Antibody Fv variants against the toxin RelE

The target was RelE, the toxin of a bacterial addiction module. Its binding site was a largely helical surface, with a neighbouring strand and the N-terminus alongside.

Target sequence: MYEIIIKKSALKELRNIPKTLRLQIITKIDELASDLRPQGVKKLESSKNDYRIRVGDFRIVYQIYDDRLIIDVIKVAHRREVYKNK

Starting Fv: VH: QVQLVQSGAEVKKPGASVKVSCKASGYTFTTYAINWVRQATGQGLEWMGWIKLSDGWAGYAQKFQGRVTMTRNTSISTAYMELSSLRSEDTAVYYCARAPILAFLGGLDYWGQGTTVTVSS VL: QSVLTQPPSVSAAPGQKVTISCSGSSSNYDPYFVSWYQQLPGTAPKLLIYDIDDRHSGIPDRFSGSKSGTSATLGITGLQTGDEADYYCGTRAQDSLYNLVFGGGTKLTVL

In silico complex, binder last:
């Protein structure tokens, strides 16, 4: 099992998401602990360690650290607001 | 109806261990987590740790790391908290409380009645 | 360690309104998601409010929650003598998805 951490900026983004969608997103984030690369995951070509999953219209970007058994959730954003860097 | 029933009061000597049980009913046990919280007389609530009931993965507050173990038995819907190397400062009421896996979103929505642990020489 | 600050006590007469604050010591301790608990004398805590402003099942609407900046607030209107209790806020510990921290508690006296 991997430990999941969420960057402060991603946590702020989660706070601004409607509550029902927030629960769905957080549930998928928790599932990453035992399924690091779920069906439909994309490894982002612009980085060495960024992975993306989709939950509805939202995109969750995370990094996998196998040496420490950590998943670091770095971004949660609406697909139309993908340029917003928090 | 959701119910958490804890084991009875304990009197222990310094250096001993205590194991408190928390039996859950009225919901699907493995879809939630159990958090353990203690309270010394006249003091505030102190979070001790949590256990994910589906797989037994647990996390502990730094203060208790190395002295506390949280386990569960899914066949009887029971969570356990064991605290070792007891000191007089460990005298408190110990609560189990149910949460969604991510308690900060849903809170600790149902609590056990509490188990008084007294540590005296 | 995250530090959540609550006033140690508040008081008001029956029928009045009180607010109880819960704040982190810095922006690194901002309580992004807050729950509130009532502890009546001699009893286990009871969840009042979760996710800043959602009332738990069976909690009357005179209990409310809000957040502004780094501070969360529990509001209680129409105070009753049965509201005399200790009140705690709780939130995620700074670096953890799973760990919690509680405020120090606020004793409400209804005069």
């Amino acid at each position: 099992m991997y430990e999941i951490i969420i960057k402060k900026s991603a946590l702020k983004e989660l706070r601004n998401i409607p509550k029902t969608l927030r629960l769905q997103i957080i549930t998928k984030i928790d599932e990453l602990a035992s399924d690091l690369r779920p069906q439909g995951v994309k490894k982002l070509e612009s980085s060495k360690n960024d992975y993306r999953i989709r939950v509805g219209d939202f995109r969750i970007v995370y990094q996998i650290y196998d040496d420490r058994l950590i998943i670091d959730v770095i971004k949660v954003a609406h697909r139309r607001e993908v340029y917003k860097n928090k | 109806q959701v119910q958490l029933v804890q084991s009875g009061a304990e009197v222990k000597k310094p250096g001993a261990s205590v194991k408190v049980s928390c039996k859950a009913s009225g919901y699907t046990f493995t879809t939630y987590a159990i958090n353990w919280v203690r309270q010394a007389t006249g003091q505030g609530l102190e979070w001790m740790g949590w256990i994910k009931l589906s797989d037994g993965w647990a996390g502990y507050a730094q203060k208790f790391q190395g002295r506390v173990t949280m386990t569960r038995n899914t066949s009887i819907s029971t969570a356990y908290m064991e605290l070792s190397s007891l000191r007089s400062e460990d005298t408190a009421v110990y609560y189990c409380a149910r949460a969604p896996i991510l308690a900060f979103l849903g809170g600790l929505d149902y609590w056990g009645q509490g188990t008084t642990v007294t540590v005296s020489s | 360690q995250s530090v959540l600050t609550q006033p140690p006590s508040v008081s008001a007469a029956p029928g009045q309104k009180v607010t109880i604050s819960c704040s982190g010591s810095s922006s690194n301790y901002d309580p992004y998601f807050v729950s509130w608990y009532q502890q009546l004398p001699g009893t286990a805590p009871k969840l009042l409010i979760y996710d800043i402003d959602d009332r738990h099942s069976g909690i009357p609407d005179r209990f409310s929650g809000s957040k502004s900046g780094t501070s969360a607030t529990l509001g209680i209107t129409g105070l009753q003598t049965g509201d005399e209790a200790d009140y705690y806020c709780g939130t995620r510990a700074q670096d953890s998805l799973y760990n919690l921290v509680f405020g120090g508690g606020t004793k409400l006296t209804v005069l």

All structures and binding outcomes here were computed, not measured. HC and LC mark the binder's heavy and light chains, and unprefixed residues belong to the target. Numbering is sequential along each chain.

At the start, CDR-H3 rested against target I26 and D30, and HC K52 and LC Y98 also engaged D30. Aspartates in CDR-L2 paired with K19 and R22, while LC L97 lay against I4 and I6. Each round modified the incumbent, the best design so far.

Round 1. The HC I101V + LC R92G variant was predicted to bind about as well as the incumbent, and was not kept. Valine, one carbon shorter, lost the isoleucine's contact with target D30, and glycine lost the arginine's marginal contact with L11. HC F104 meanwhile settled against I26. Either the lost contacts mattered little in this pose or the new one offset them.

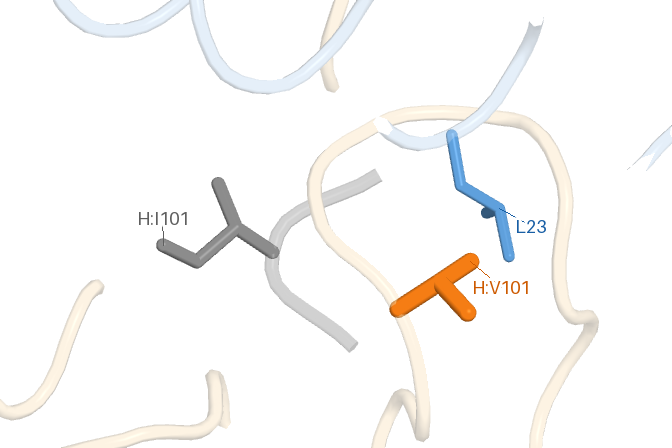
HC I101V near target L23, with the old binder laid onto the new pose, the old side chain gray, the new one orange and the target residue blue. These views use one predicted model apiece and draw its polar contacts as dashes; the description keeps to bonds found in a majority of the models.

Round 2. HC K52W + LC R92W was flagged for a large drop in predicted affinity. The lysine had formed a salt bridge with target D30, which tryptophan cannot do, while the arginine had only grazed L11. The variant could not be placed reliably on the target, so lost charge and added bulk were only possible explanations.

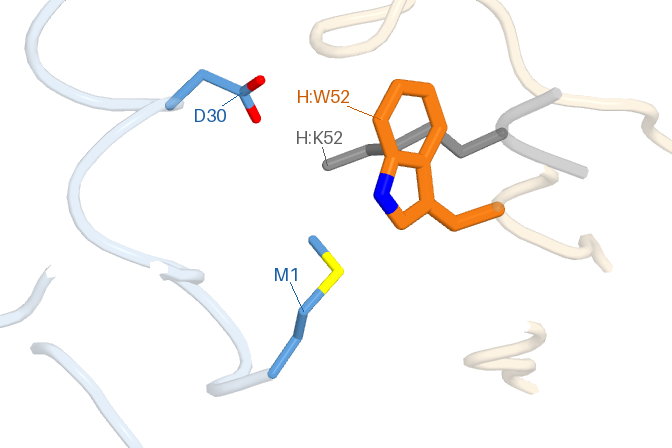
HC K52W with target M1 and D30.

Round 3. LC Y98A was examined, and it diminished predicted binding. The tyrosine, in CDR-L3, had hydrogen-bonded to target D30. Alanine, with neither the reach nor the hydroxyl, made no lasting contact, and the pose shifted. The tyrosine probably helped hold the Fv in position.

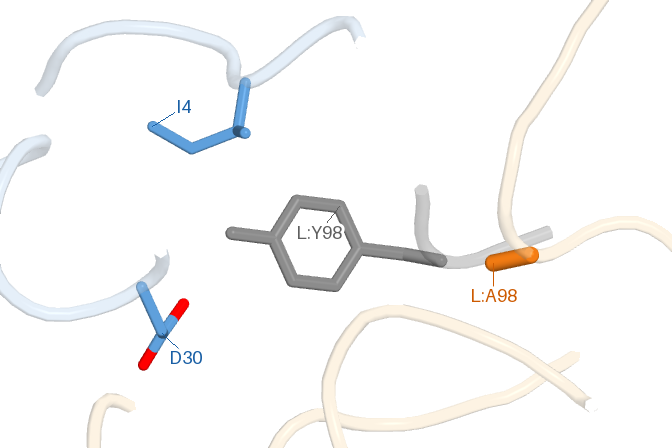
LC Y98A with target I4 and D30.

Round 4. LC D53N + LC L97P made the binder inferior to the incumbent in modelled affinity. Neutral asparagine gave up the salt bridge to target K19 and only brushed R15, while proline lost the leucine's hydrophobic contact with I4 and I6. The pose moved, also parting LC D54 from K19 and LC Y98 from D30. Either substitution could have been responsible.

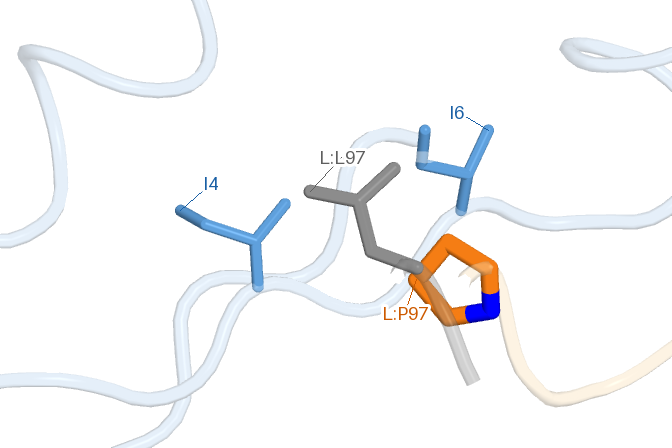
LC L97P with target I4 and I6.

Round 5. HC L102F was a large predicted improvement and became the incumbent. At this CDR-H3 position, leucine had touched target I26, whereas phenylalanine reached I6, I26, I29 and D30. The larger ring appeared to fill a hydrophobic patch between strand and helix. In the shifted pose, HC Y32 met L23, HC F104 met L11 and HC L105 made a backbone hydrogen bond to R22, although CDR-L1 lost some packing.

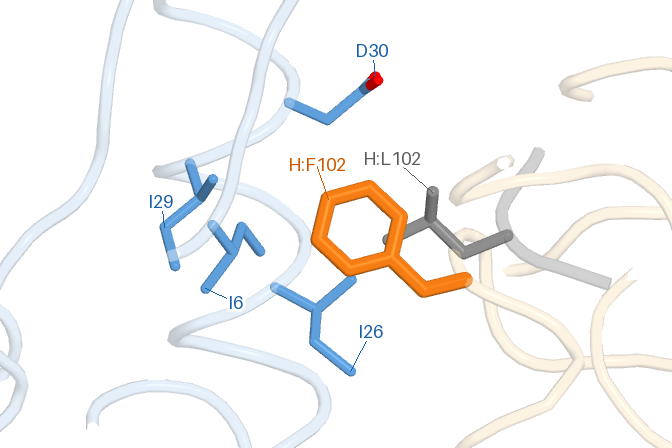
HC L102F with target I6, I26, I29 and D30.

Round 6. The HC F102Y variant was expected to bind far less avidly than the incumbent. Tyrosine stayed against target I26 and D30 and added a hydrogen bond to D30, but lost I6 and I29. The pose shifted, breaking a salt bridge between HC D109 and K19, among other contacts. The hydroxyl presumably suited the isoleucine patch poorly, at a cost the new hydrogen bond did not repay.

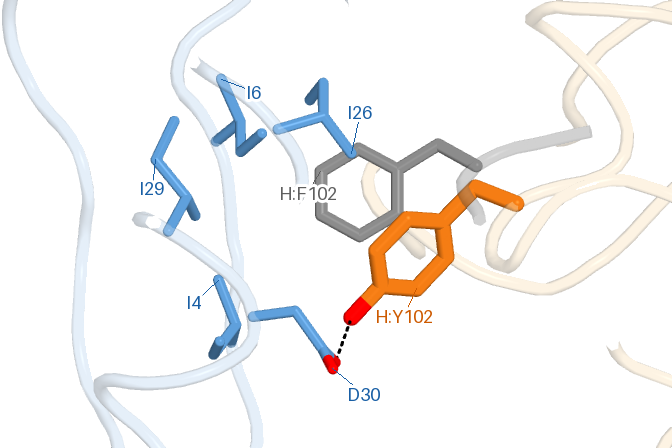
HC F102Y with target I4, I6, I26, I29 and D30.

Round 7. For HC Y32F + HC F102Y, computed affinity was sharply down. HC Y102 again traded target I6 and I29 for a hydrogen bond to D30, and the pose again moved. In CDR-H1, HC F32 lost the contact that tyrosine had made with L23. Since HC F102Y alone had caused a large drop, the effect of HC Y32F remained unclear, beyond its failure to rescue the variant.

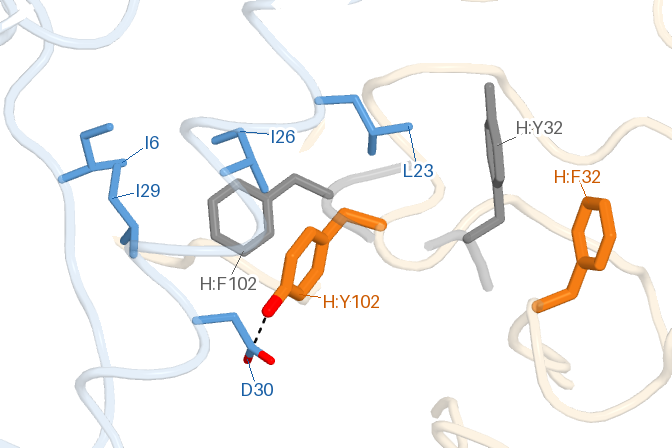
HC Y32F + HC F102Y with target I6, L23, I26, I29 and D30.

Round 8. LC D51R was tried next, and modelled binding was greatly diminished. The CDR-L2 aspartate had made a backbone hydrogen bond with target R15 and a salt bridge with R22. Arginine still bonded to the R15 backbone and lay against both residues, but brought a positive charge next to R22. Turning attraction into repulsion was the likely cause.

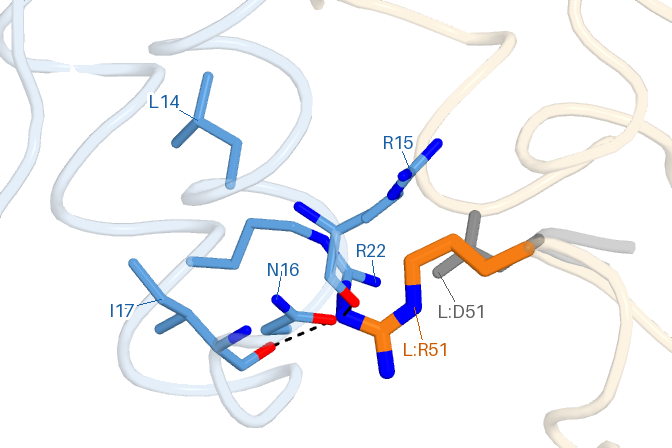
LC D51R with target L14, R15, N16, I17 and R22.

Round 9. In predicted binding, HC W57R + HC L105F was superior to the incumbent and replaced it. In CDR-H2, the tryptophan's contact with target M1 gave way to an arginine salt bridge with D30. In CDR-H3, leucine had touched L14 and made a backbone hydrogen bond to R22, whereas phenylalanine spread over L11, L14, R15, R22 and I26. HC T31 also gained L23 and T27, while HC D109 lost its salt bridge to K19. Charge pairing, broader packing or both could have produced the gain.

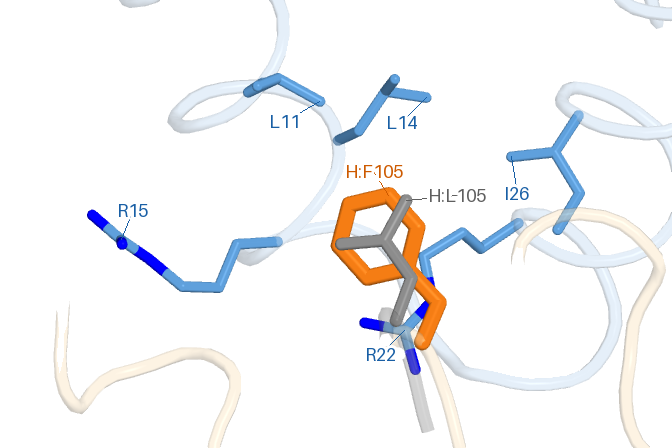
HC L105F with target L11, L14, R15, R22 and I26.

Round 10. HC F105Y + LC R92K was a large regression in computed binding. Tyrosine lost all the phenylalanine's contacts and touched target L23 instead, while lysine skimmed L11 much as arginine had. This suggested that a hydroxyl was unwelcome in the patch around L14, although the substitutions were not tested separately.

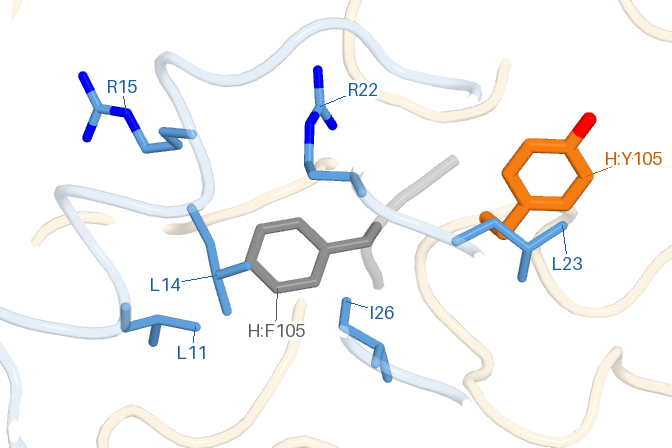
HC F105Y with target L11, L14, R15, R22, L23 and I26.

Round 11. The LC Y50N variant was predicted to bind much less avidly than the incumbent. This framework tyrosine had lain against target K19, where the smaller asparagine made no stable contact. The pose shifted, and CDR-H1 lost L23 and T27. A ring against the lysine's long side chain may have steadied the whole interface.

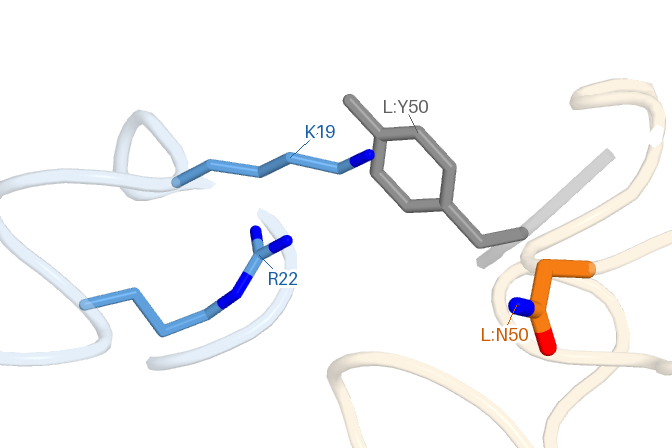
LC Y50N with target K19 and R22.

Round 12. With HC I101H, predicted affinity fell steeply. In the incumbent, this CDR-H3 isoleucine rested on target I26 and D30. Histidine met L23 instead, and CDR-H1 lost its contacts with L23 and T27 as the pose moved. A flat, polar ring seemed a poor replacement for a branched aliphatic side chain, a character that valine had preserved in round 1.

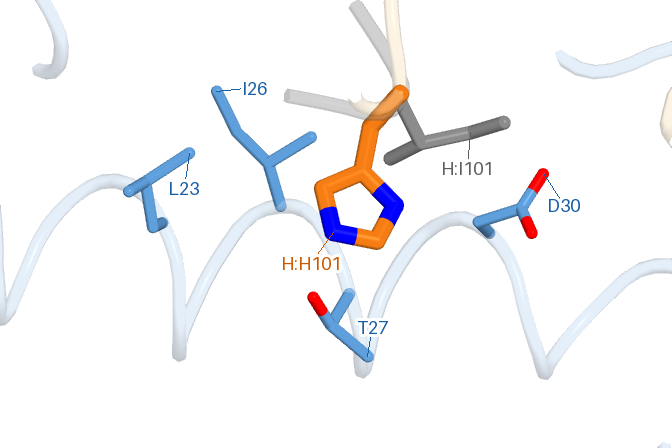
HC I101H with target L23, I26, T27 and D30.

Round 13. HC T31S + HC P100K was examined, and it reduced computed binding. The threonine had touched target L23 and T27, and the CDR-H3 proline had touched L23. Neither replacement held a contact, and in the altered pose HC F102 lost I6 and I29. Removing the rigid proline may have loosened the loop, but its effect could not be separated from that of the serine.

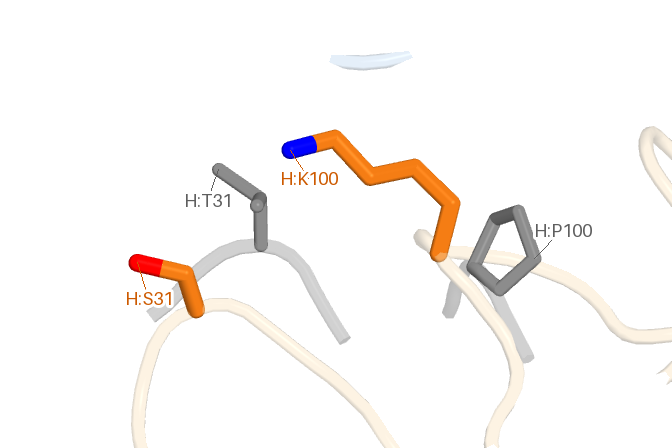
HC T31S + HC P100K, with the old binder laid onto the new pose and no target residue close enough to be drawn.

Round 14. HC G106D left the binder far inferior to the incumbent in expected affinity. Glycine had only grazed target R22, and aspartate only grazed K19, so the direct contacts did not explain the loss. Elsewhere, HC F102 lost I6 and HC T31 lost L23 and T27, though LC D51 gained a salt bridge to R15. CDR-H3 may have needed glycine's small size or backbone freedom.

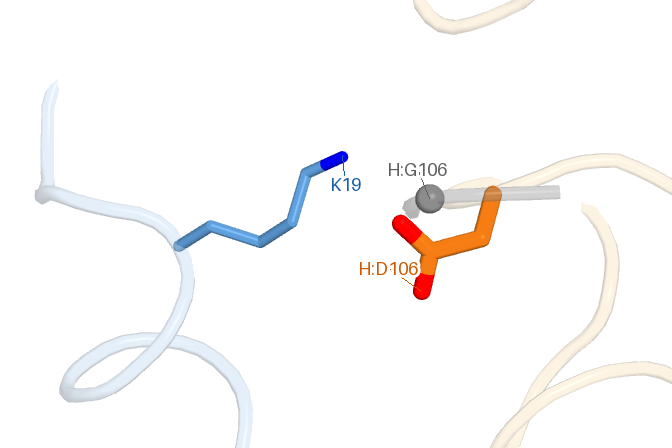
HC G106D with target K19.

Round 15. HC F105L + LC Y50H was a predicted improvement on the incumbent and was kept. Leucine retained target L14 and R22 from the phenylalanine's broader footprint. Histidine preserved a ring against K19 and added a hydrogen bond to it. LC Y32 also gained a backbone hydrogen bond to R15, and HC R57 reached M1. These contacts may have outweighed the reduced packing, but neither substitution was tested alone.

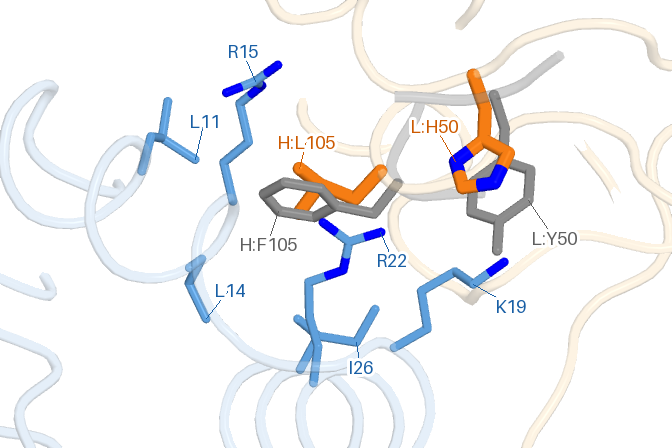
HC F105L + LC Y50H with target L11, L14, R15, K19, R22 and I26.

The round 15 design was the best overall, differing from the start by HC W57R + HC L102F + LC Y50H. It was predicted to bind far better than the start, and its interface was modelled with confidence.

Final Fv: VH: QVQLVQSGAEVKKPGASVKVSCKASGYTFTTYAINWVRQATGQGLEWMGWIKLSDGRAGYAQKFQGRVTMTRNTSISTAYMELSSLRSEDTAVYYCARAPIFAFLGGLDYWGQGTTVTVSS VL: QSVLTQPPSVSAAPGQKVTISCSGSSSNYDPYFVSWYQQLPGTAPKLLIHDIDDRHSGIPDRFSGSKSGTSATLGITGLQTGDEADYYCGTRAQDSLYNLVFGGGTKLTVL

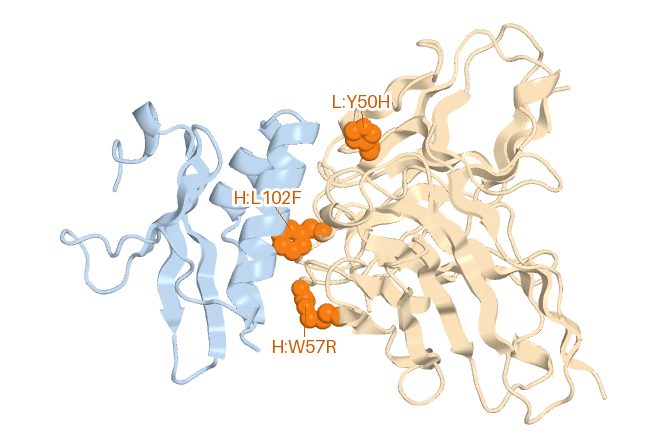
The final complex, with the target pale blue, the binder pale orange and the side chains that differ from the start as orange spheres.

Against this target, the predictions favored a hydrophobic CDR-H3 flanked by complementary charges. The clearest preference was phenylalanine at HC 102, against target I6, I26 and I29. Around it, the favored designs had a branched aliphatic residue at HC 101, leucine or phenylalanine at HC 105 and glycine at HC 106. HC F104 covered L11, HC Y32 covered L23, and LC L97 covered I4 and I6.

At target D30, the predictions favored positive or hydrogen-bonding partners, supplied by HC K52, HC R57 and LC Y98, of which only the tyrosine was tested alone. On the basic side, they favored acidic LC D51 facing R22, accompanied by LC D53 facing R15, and a ring at LC 50 against K19, histidine in the best design. They disfavored a hydroxyl at HC 102 and probably at HC 105, histidine at HC 101, aspartate at HC 106, positive charge at LC 51, and small side chains in place of the rings at LC 50 and LC 98.